Q: What is the target, and where does the antibody sit on it?

A: It is a MIP18 family-like domain-containing protein from the Bacteroidota/Chlorobiota group. The site consists mostly of loops and neighbouring helices. All structures and binding effects here are computed, not measured.

Q: The target sequence is: MAKIDQLNETEQDILEIIKTVPDPEVSVNIVDLGLIYEVDHNEEDKQIHVIMTLSARGCPVGDTILQHVQTVVSNMYPGFHVDVDLVWEPQWTPELITEDGRAQLDGGF

The starting antibody Fv is: VH: QVQLQQSGPRLVRPSQTLSLTCAISGDSVNSKVIVVSWIRQSPSRGLEWLGRTIIAWDVNNYYAVSVKSRITVNPDTSRNQFTLQLNSVTPEDTALYYCAREIYDKLTQEYFSYWGQGTLVTVSS VL: QSALTQPASVSGSPGQSITISCTGTSSNIGDYDVVSWYQQHPDKAPKVLLYDVSKRPSGVSSRFSGSKSGNTASLTISGLQAEDQADYHCSSDAERNIWVFGGGTKLTVL

The two are predicted to dock like this:
């Protein structure tokens, strides 16, 4: 399991794929919202594991987001078993939003 | 402000279909995510959640186990309306029916809940 | 049967504090912080008082507070006032997109 700042080259590519998933409410991708905590790629076992969170436990669109992450990664890595796990620790805060995410929330065009 | 206006019949015969409409106005027409629930209330059962429609990229419907076989919620996003249909009603379906719009602002972590005025539906012969 | 258990009624005198309990399971209360509380006056729709166990929406008096211990959530009303006489409902949204309510509690202010 590799934390976001310790990804190998393949895991970084997976993270870029996950960036194609926007949050349905705020129109910023979920990586730039700070929702992805860990990405792990195991070529030998044909497994990809993504650890992520949501901004609140009662988030009504949580299932939708998790399903889209699994879908986009599975489409790009056929033959892999993709697990997307939802965790609540560490607790998400707005401080986890990246600089690019903040620019987009401030109307960054 | 978000406002919910309910409409539908007040009397329905046993075995028929109960049909209620919830029209939403205000800032919910501009939201990218819409969450609407149907809840009913009776003296014997209190508040009872019936179902939820979530519109984001797709429409996803969730229904309470107690009514899952008889319920449908039909969104009409062009008119910002949600229609509840409950088939094969019995007198036990007599209740005050509410629709509710739920909003989570994930950046401020605030919750807002807006309810319609309620529609009392009686099921009897 | 309601998924969450509340006392049917509670009472208190003006100025006192009262607590209304809401008991569920680990799967709907104990392991999650998604309990909400609603106040309902006669002939009115419910109004949210608290969400996520203890958070207050704007405009809700600080006299209303919430807590959770184990599988029981609690609503505390301090400085009880006559206008607090109402029905109070707890709810949980822990089982993703399945919303459940307690049976409700009638508060009488004597």
């Amino acid at each position: 399991m590799a934390k976001i700042d310790q990804l190998n080259e393949t895991e970084q590519d997976i993270l870029e794929i996950i960036k194609t998933v926007p949050d349905p409410e705020v129109s910023v991708n979920i990586v730039d919202l700070g929702l992805i905590y860990e990405v792990d790629h195991n070529e030998e076992d044909k497994q990809i594991h993504v650890i992520m969170t949501l901004s609140a436990r009662g988030c009504p669109v949580g299932d939708t987001i998790l399903q889209h992450v699994q879908t986009v990664v599975s489409n790009m890595y056929p033959g892999f078993h993709v697990d997307v796990d939802l965790v609540w620790e560490p607790q998400w805060t707005p401080e986890l939003i990246t600089e690019d995410g903040r620019a987009q929330l401030d109307g960054g065009f | 402000q978000v406002q919910l206006q309910q409409s539908g019949p007040r009397l329905v015969r046993p075995s028929q279909t109960l049909s209620l409409t919830c029209a939403i106005s205000g800032d919910s027409v501009n939201s990218k995510v819409i969450v609407v629930s149907w809840i009913r209330q009776s003296p014997s059962r209190g508040l009872e959640w019936l179902g939820r429609t979530i519109i984001a990229w797709d429409v996803n419907n969730y229904y309470a186990v107690s009514v899952k076989s008889r319920i449908t919620v039909n969104p009409d996003t062009s008119r910002n309306q949600f229609t509840l249909q409950l088939n094969s009603v019995t007198p036990e379906d007599t209740a005050l029916y509410y629709c509710a719009r739920e909003i989570y602002d994930k950046l401020t972590q605030e919750y807002f809940s807006y309810w319609g005025q309620g529609t009392l539906v009686t099921v009897s012969s | 049967q309601s998924a969450l258990t509340q006392p049917a009624s509670v009472s208190g005198s003006p100025g006192q504090s009262i607590t209304i309990s809401c008991t569920g399971t680990s799967s709907n209360i104990g392991d999650y912080d998604v309990v909400s509380w609603y106040q309902q006056h006669p002939d009115k729709a419910p109004k949210v008082l608290l969400y996520d166990v203890s958070k207050r929406p704007s405009g809700v008096s600080s006299r209303f507070s919430g807590s959770k211990s184990g599988n029981t959530a609690s609503l505390t009303i301090s400085g009880l006032q006559a206008e607090d006489q109402a029905d109070y409902h707890c709810s949980s949204d822990a089982e993703r997109n399945i919303w459940v309510f307690g049976g409700g509690t009638k508060l009488t202010v004597l």

Numbering runs sequentially along each chain, not by an antibody scheme. The first variant combines heavy-chain Trp57Tyr in CDR-H2 and Lys106Phe in CDR-H3. The old residues' contacts are unknown, because the start cannot be placed reliably on the target. True or false: this variant binds less tightly than the start.

A: False; it is predicted to bind more tightly and becomes the parent, the best design so far, on which variants are built. Tyr57 hydrogen-bonds to the target's Pro22 backbone and rests against Pro22, Pro24, Thr64, Ile65 and His68. Phe106 meets target Val26, Leu33, Ser55 and Trp92. That largely nonpolar patch plausibly suits a ring better than a charged lysine, though neither replacement is tested alone.

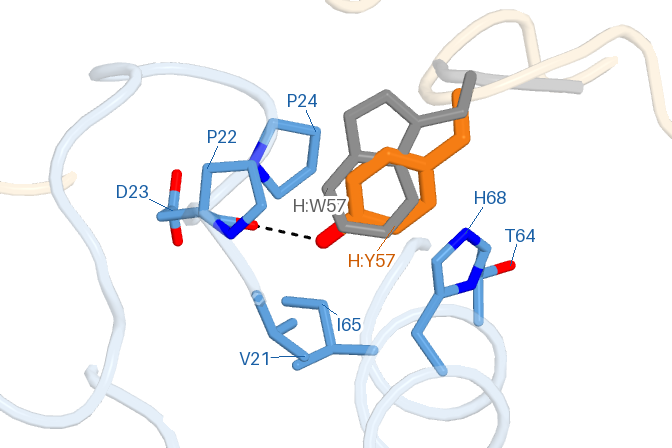
Heavy-chain Trp57Tyr, with the old side chain gray, the new one orange, and target residues including Pro22, Pro24 and His68 blue. In every panel, a dashed line is a polar contact in that particular model; the description keeps to bonds found in a majority of the models.

Q: Heavy-chain Val33, in CDR-H1, touches target Pro24 and Glu25, while Tyr57 has the contacts just described. True or false: heavy-chain Val33Ile with Tyr57Gln makes a weaker binder.

A: True, it is predicted to be weaker, so the parent stays. Ile33 adds target Val61, but Gln57 finds no lasting contact, and heavy-chain Tyr104 loses its hydrogen bond to target Gly58 and its contact with Cys59. Losing the ring at 57 may outweigh the added packing.

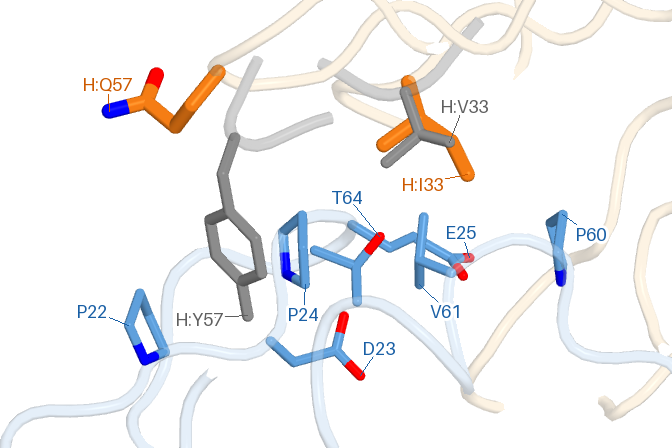
Heavy-chain Tyr57Gln and Val33Ile, with target Pro22, Pro24, Glu25 and Val61.

Q: Heavy-chain Tyr104, in CDR-H3, lies against target Ala56, Gly58, Cys59 and Pro60 and hydrogen-bonds to the Gly58 backbone. Suppose someone swaps in Tyr104Phe. Is that an upgrade?

A: No, more of a wash in the predictions, and it is not kept. Phe104 retains Ala56 and Cys59, while heavy-chain Ile54 loses target Pro60. The hydroxyl's hydrogen bond apparently adds little.

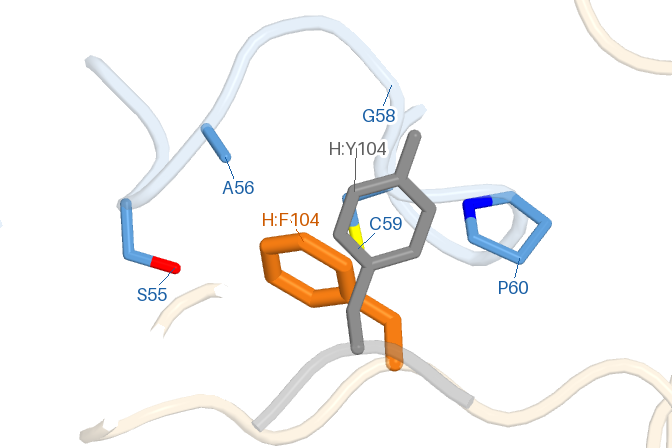
Heavy-chain Tyr104Phe, with target Ala56, Gly58, Cys59 and Pro60.

Q: In the parent, heavy-chain Ile54 of CDR-H2 rests on target Pro60. Does Ile54Trp disrupt the association?

A: Yes, predicted association is severely disrupted, and the parent stands. The antibody can no longer be placed with confidence, perhaps because the indole is too bulky to fit beside Pro60.

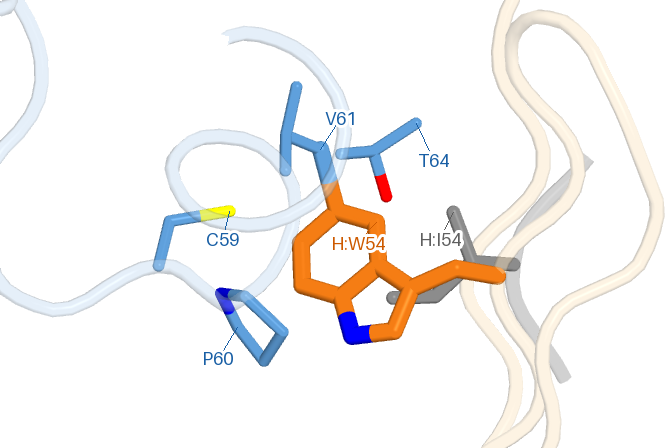
Heavy-chain Ile54Trp, with target Cys59, Pro60, Val61 and Thr64.

Q: Heavy-chain Tyr57 still hydrogen-bonds to target Pro22, while light-chain Asp93, in CDR-L3, has no stable target partner. Tell me whether heavy-chain Tyr57Trp with light-chain Asp93Leu leaves binding better or worse.

A: Far better, as computed, and this is the new parent. The restored Trp57 lacks that hydrogen bond but covers target Pro22, Pro24, Thr64 and His68. Leu93 only grazes target Arg57. Heavy-chain Lys32 and Val33 gain contacts with target Glu25 and Val61 respectively, and heavy-chain Asp58 hydrogen-bonds to target Thr64, although Tyr104 lets go of Gly58 and Cys59. A broader ring may suit the prolines, or removing the aspartate's charge may help; the credit cannot be divided.

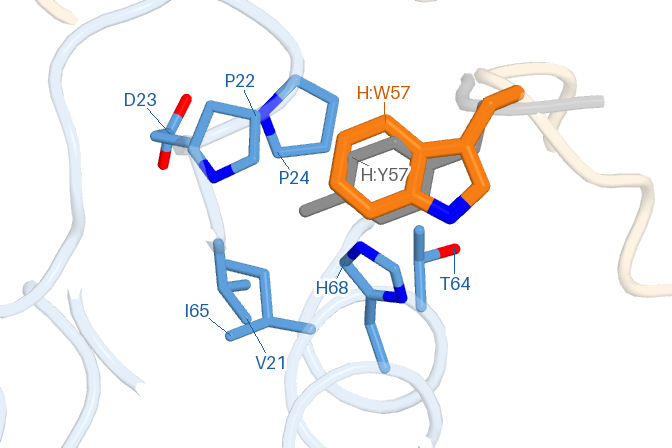
Heavy-chain Tyr57Trp, with target Pro22, Pro24, Thr64 and His68.

Q: Heavy-chain Asp58 now holds target Thr64, and Phe106 covers its nonpolar patch while its backbone hydrogen-bonds to target Glu25. Could heavy-chain Asp58Glu with Phe106Pro cost some grip?

A: Yes, the modelled grip loosens, and neither is kept. Glu58 only brushes Thor64, and Pro106 touches just Glu25. Proline has neither a backbone NH nor phenylalanine's reach, and glutamate may be too long for the Thr64 bond.

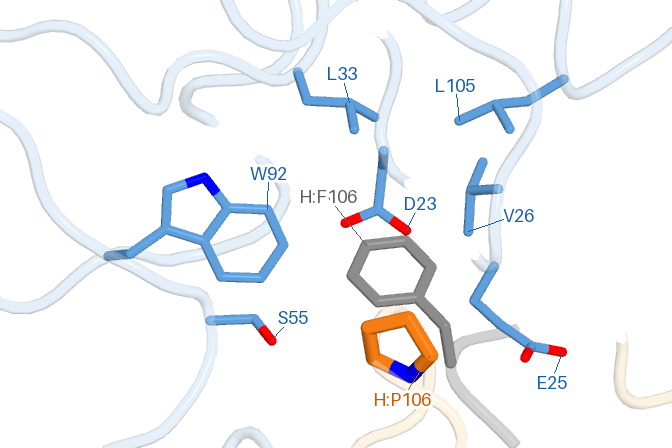
Heavy-chain Phe106Pro, with target Glu25, Val26, Leu33 and Trp92.

Q: Heavy-chain Ala56, in CDR-H2, touches target Pro24, and light-chain Tyr32, in CDR-L1, skims target Arg57. True or false: the variant with heavy-chain Ala56Phe and light-chain Tyr32Gln binds less tightly than the parent.

A: True, it is predicted to bind far less tightly and is dropped. Gln32 still skims Arg57. Phe56 reaches target Pro24, Val61 and Thr64, but Trp57 loses Pro24 and Asp58 loses its Thr64 bond, suggesting that the new ring crowds its neighbours.

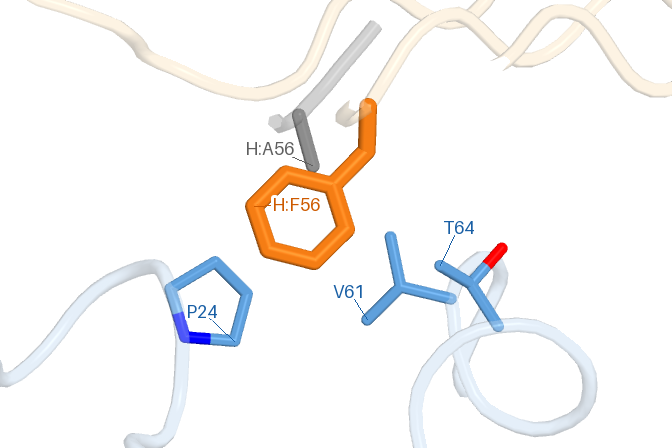
Heavy-chain Ala56Phe, with target Pro24, Val61 and Thr64.

Q: Heavy-chain Val33 sits among target Pro24, Glu25 and Val61, and the backbone of light-chain Asp31, in CDR-L1, hydrogen-bonds to target Arg57. True or false: heavy-chain Val33Leu with light-chain Asp31Leu weakens binding.

A: True, computed binding is much weaker, so the parent remains. Leu33 loses Pro24, Leu31 makes no consistent contact, and heavy-chain hydrogen bonds to target Ser27 and Thr64 disappear. Leucine's shape may fit poorly at 33, and losing a negative charge near Arg57 could also hurt.

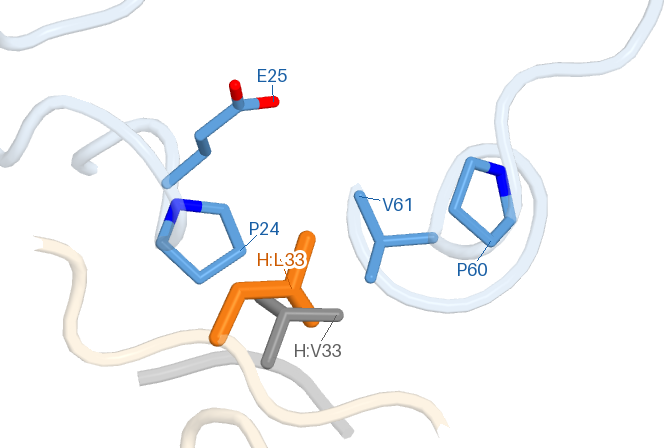
Heavy-chain Val33Leu, with target Pro24, Glu25 and Val61.

Q: Light-chain Arg96, in CDR-L3, forms a salt bridge with target Asp63 and touches Leu86, while heavy-chain Ile54 meets target Pro60. Would heavy-chain Ile54Met with light-chain Arg96Trp be an upgrade?

A: No, a large predicted downgrade, and it is set aside. Met54 touches target Pro60 and Val61. Trp96 hydrogen-bonds to Asp63 and lies against target Leu54, Leu86 and Trp88. These contacts may not repay a lost salt bridge or a longer side chain at 54.

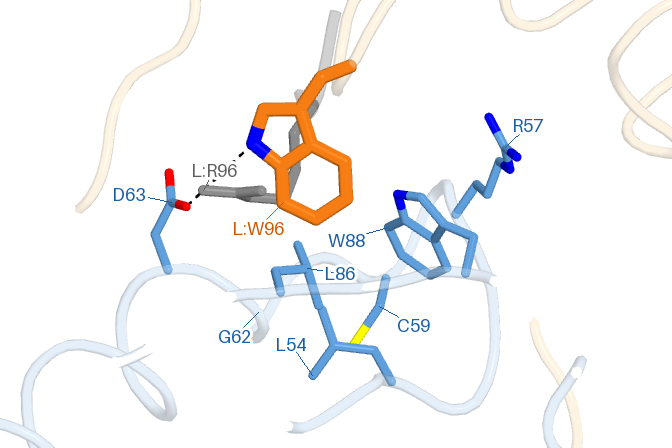
Light-chain Arg96Trp, with target Leu54, Asp63, Leu86 and Trp88.

Q: Return to heavy-chain Asp58 on target Thr64, and Phe106 on the nonpolar patch. Does Asp58Leu with Phe106Met disrupt association?

A: Yes, modelled association suffers, and the parent is unchanged. Leu58 cannot supply the side-chain hydrogen bond and touches target Gln67 instead. Met106 keeps Leu33, Ser55 and Trp92 but loses Val26 and the Glu25 bond. Either replacement could be responsible.

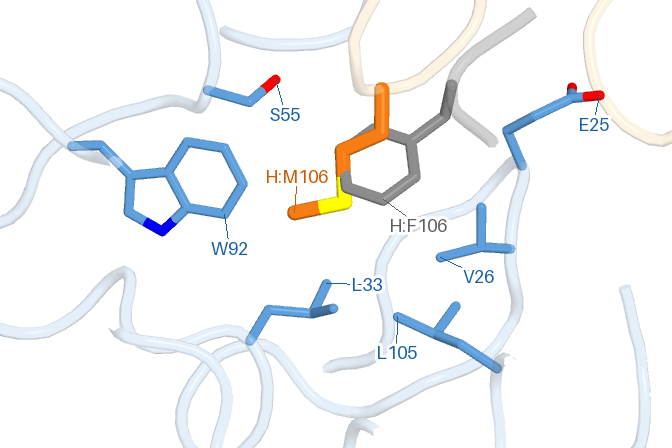
Heavy-chain Phe106Met, with target Val26, Leu33, Ser55 and Trp92.

Q: With Phe106 on that patch and Arg96 paired with target Asp63, tell me whether heavy-chain Phe106Val plus light-chain Arg96Ser binds better or worse.

A: Worse, by prediction, so neither carries forward. Val106 touches only target Glu25, Ser96 hydrogen-bonds to Asp63, and heavy-chain Asp58 and Asn60 lose their bonds to target Thor64. Valine seems too short for the patch, and serine offers no charge to pair.

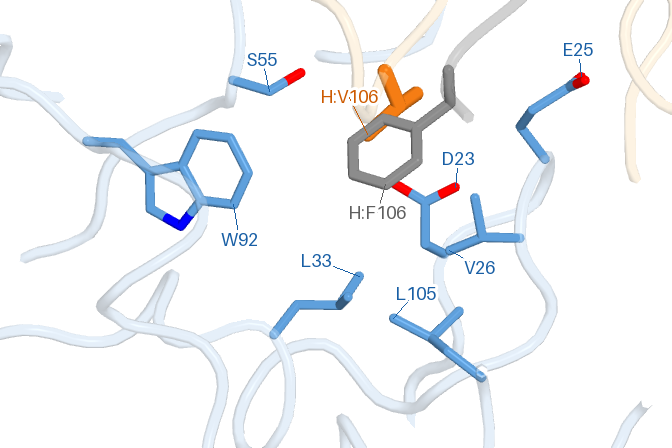
Heavy-chain Phe106Val, with target Glu25, Val26, Leu33 and Trp92.

Q: In the present parent, heavy-chain Tyr104 only brushes target Glu25 and Ala56. Could Tyr104Phe cost some grip here?

A: No, the predicted grip stays about as before, and tyrosine remains. Phe104 settles against target Cys59 and Pro60, and heavy-chain Gln109 gains target Ala56. Again the hydroxyl looks dispensable.

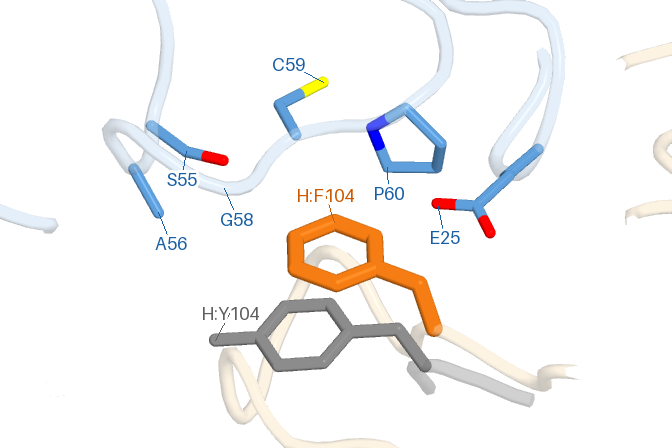
Heavy-chain Tyr104Phe, with target Glu25, Ala56, Cys59 and Pro60.

Q: Heavy-chain Ile54 still rests on target Pro60. True or false: the Ile54Val variant binds less tightly than the parent.

A: False; it is predicted to bind more tightly and becomes the parent. Val54 keeps Pro60, which heavy-chain Tyr104 now also reaches, though heavy-chain Lys32 loses target Glu25. One carbon fewer may let Pro60 sit more comfortably, consistent with the poor showing of the tryptophan and methionine variants.

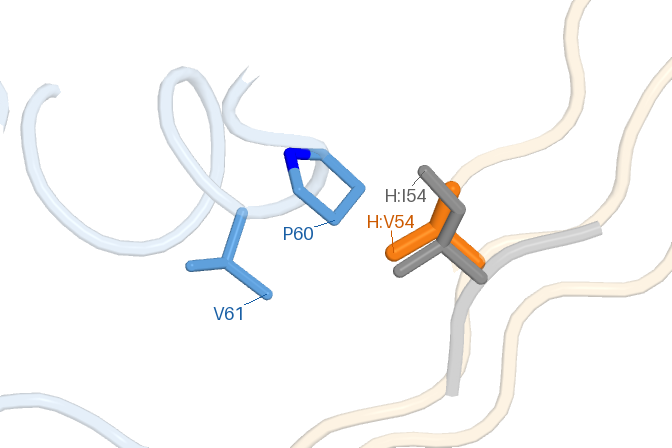
Heavy-chain Ile54Val, with target Pro60 and Val61.

Q: Heavy-chain Asn60, in CDR-H2, hydrogen-bonds to target Thr64, and Phe106 keeps its patch and Glu25 bond. True or false: heavy-chain Asn60Gln with Phe106Ile makes a weaker binder.

A: True, it is expected to be weaker and is not kept. Gln60 bonds to target Gln67 instead, and Ile106 touches only Ser55. Uncovering the nonpolar patch is a likely cost, though the shifted hydrogen bond may contribute.

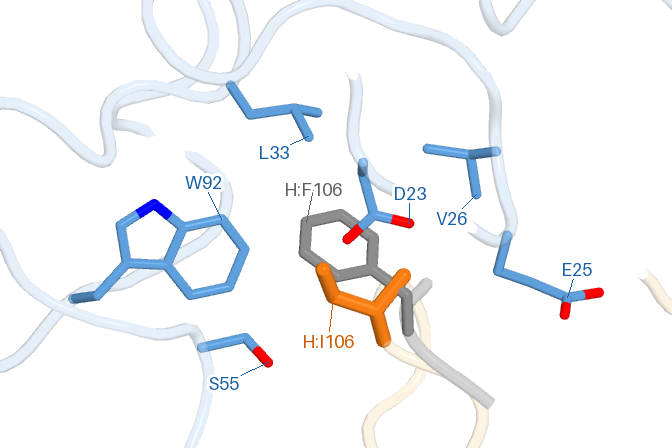
Heavy-chain Phe106Ile, with target Val26, Leu33, Ser55 and Trp92.

Q: Which design is best overall?

A: The one carrying heavy-chain Ile54Val and Lys106Phe and light-chain Asp93Leu, with heavy-chain Trp57 as at the start. Its predicted binding is far better than the start's, and its interface is modelled with confidence.

Its sequence is: VH: QVQLQQSGPRLVRPSQTLSLTCAISGDSVNSKVIVVSWIRQSPSRGLEWLGRTVIAWDVNNYYAVSVKSRITVNPDTSRNQFTLQLNSVTPEDTALYYCAREIYDFLTQEYFSYWGQGTLVTVSS VL: QSALTQPASVSGSPGQSITISCTGTSSNIGDYDVVSWYQQHPDKAPKVLLYDVSKRPSGVSSRFSGSKSGNTASLTISGLQAEDQADYHCSSLAERNIWVFGGGTKLTVL

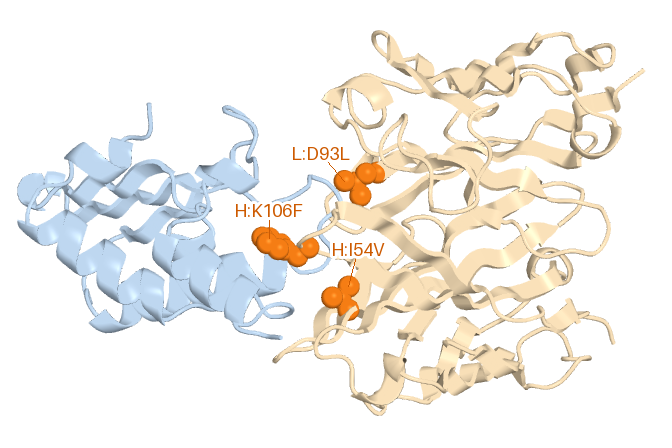
The whole final complex, with the target pale blue, the binder pale orange, and side chains that differ from the start as orange spheres.

Q: What does this target want from a binder?

A: On the heavy chain, the predictions favor aromatic rings at Trp57, over target Pro22 and Pro24, and at Phe106, against target Val26, Leu33 and Trp92. Every variant giving up either aromatic fares worse, though always alongside another replacement. Single replacements favor compact valine at heavy-chain 54, beside target Pro60, and allow tyrosine or phenylalanine at 104.

The favored designs also keep heavy-chain Val33 and Ala56 small, heavy-chain Asp58 and Asn60 bonded to target Thr64, light-chain Asp31 beside target Arg57, and light-chain Arg96 paired with target Asp63. The predictions argue against adding bulk near target Pro24 and Pro60, and against trading those polar partnerships for extra nonpolar contact.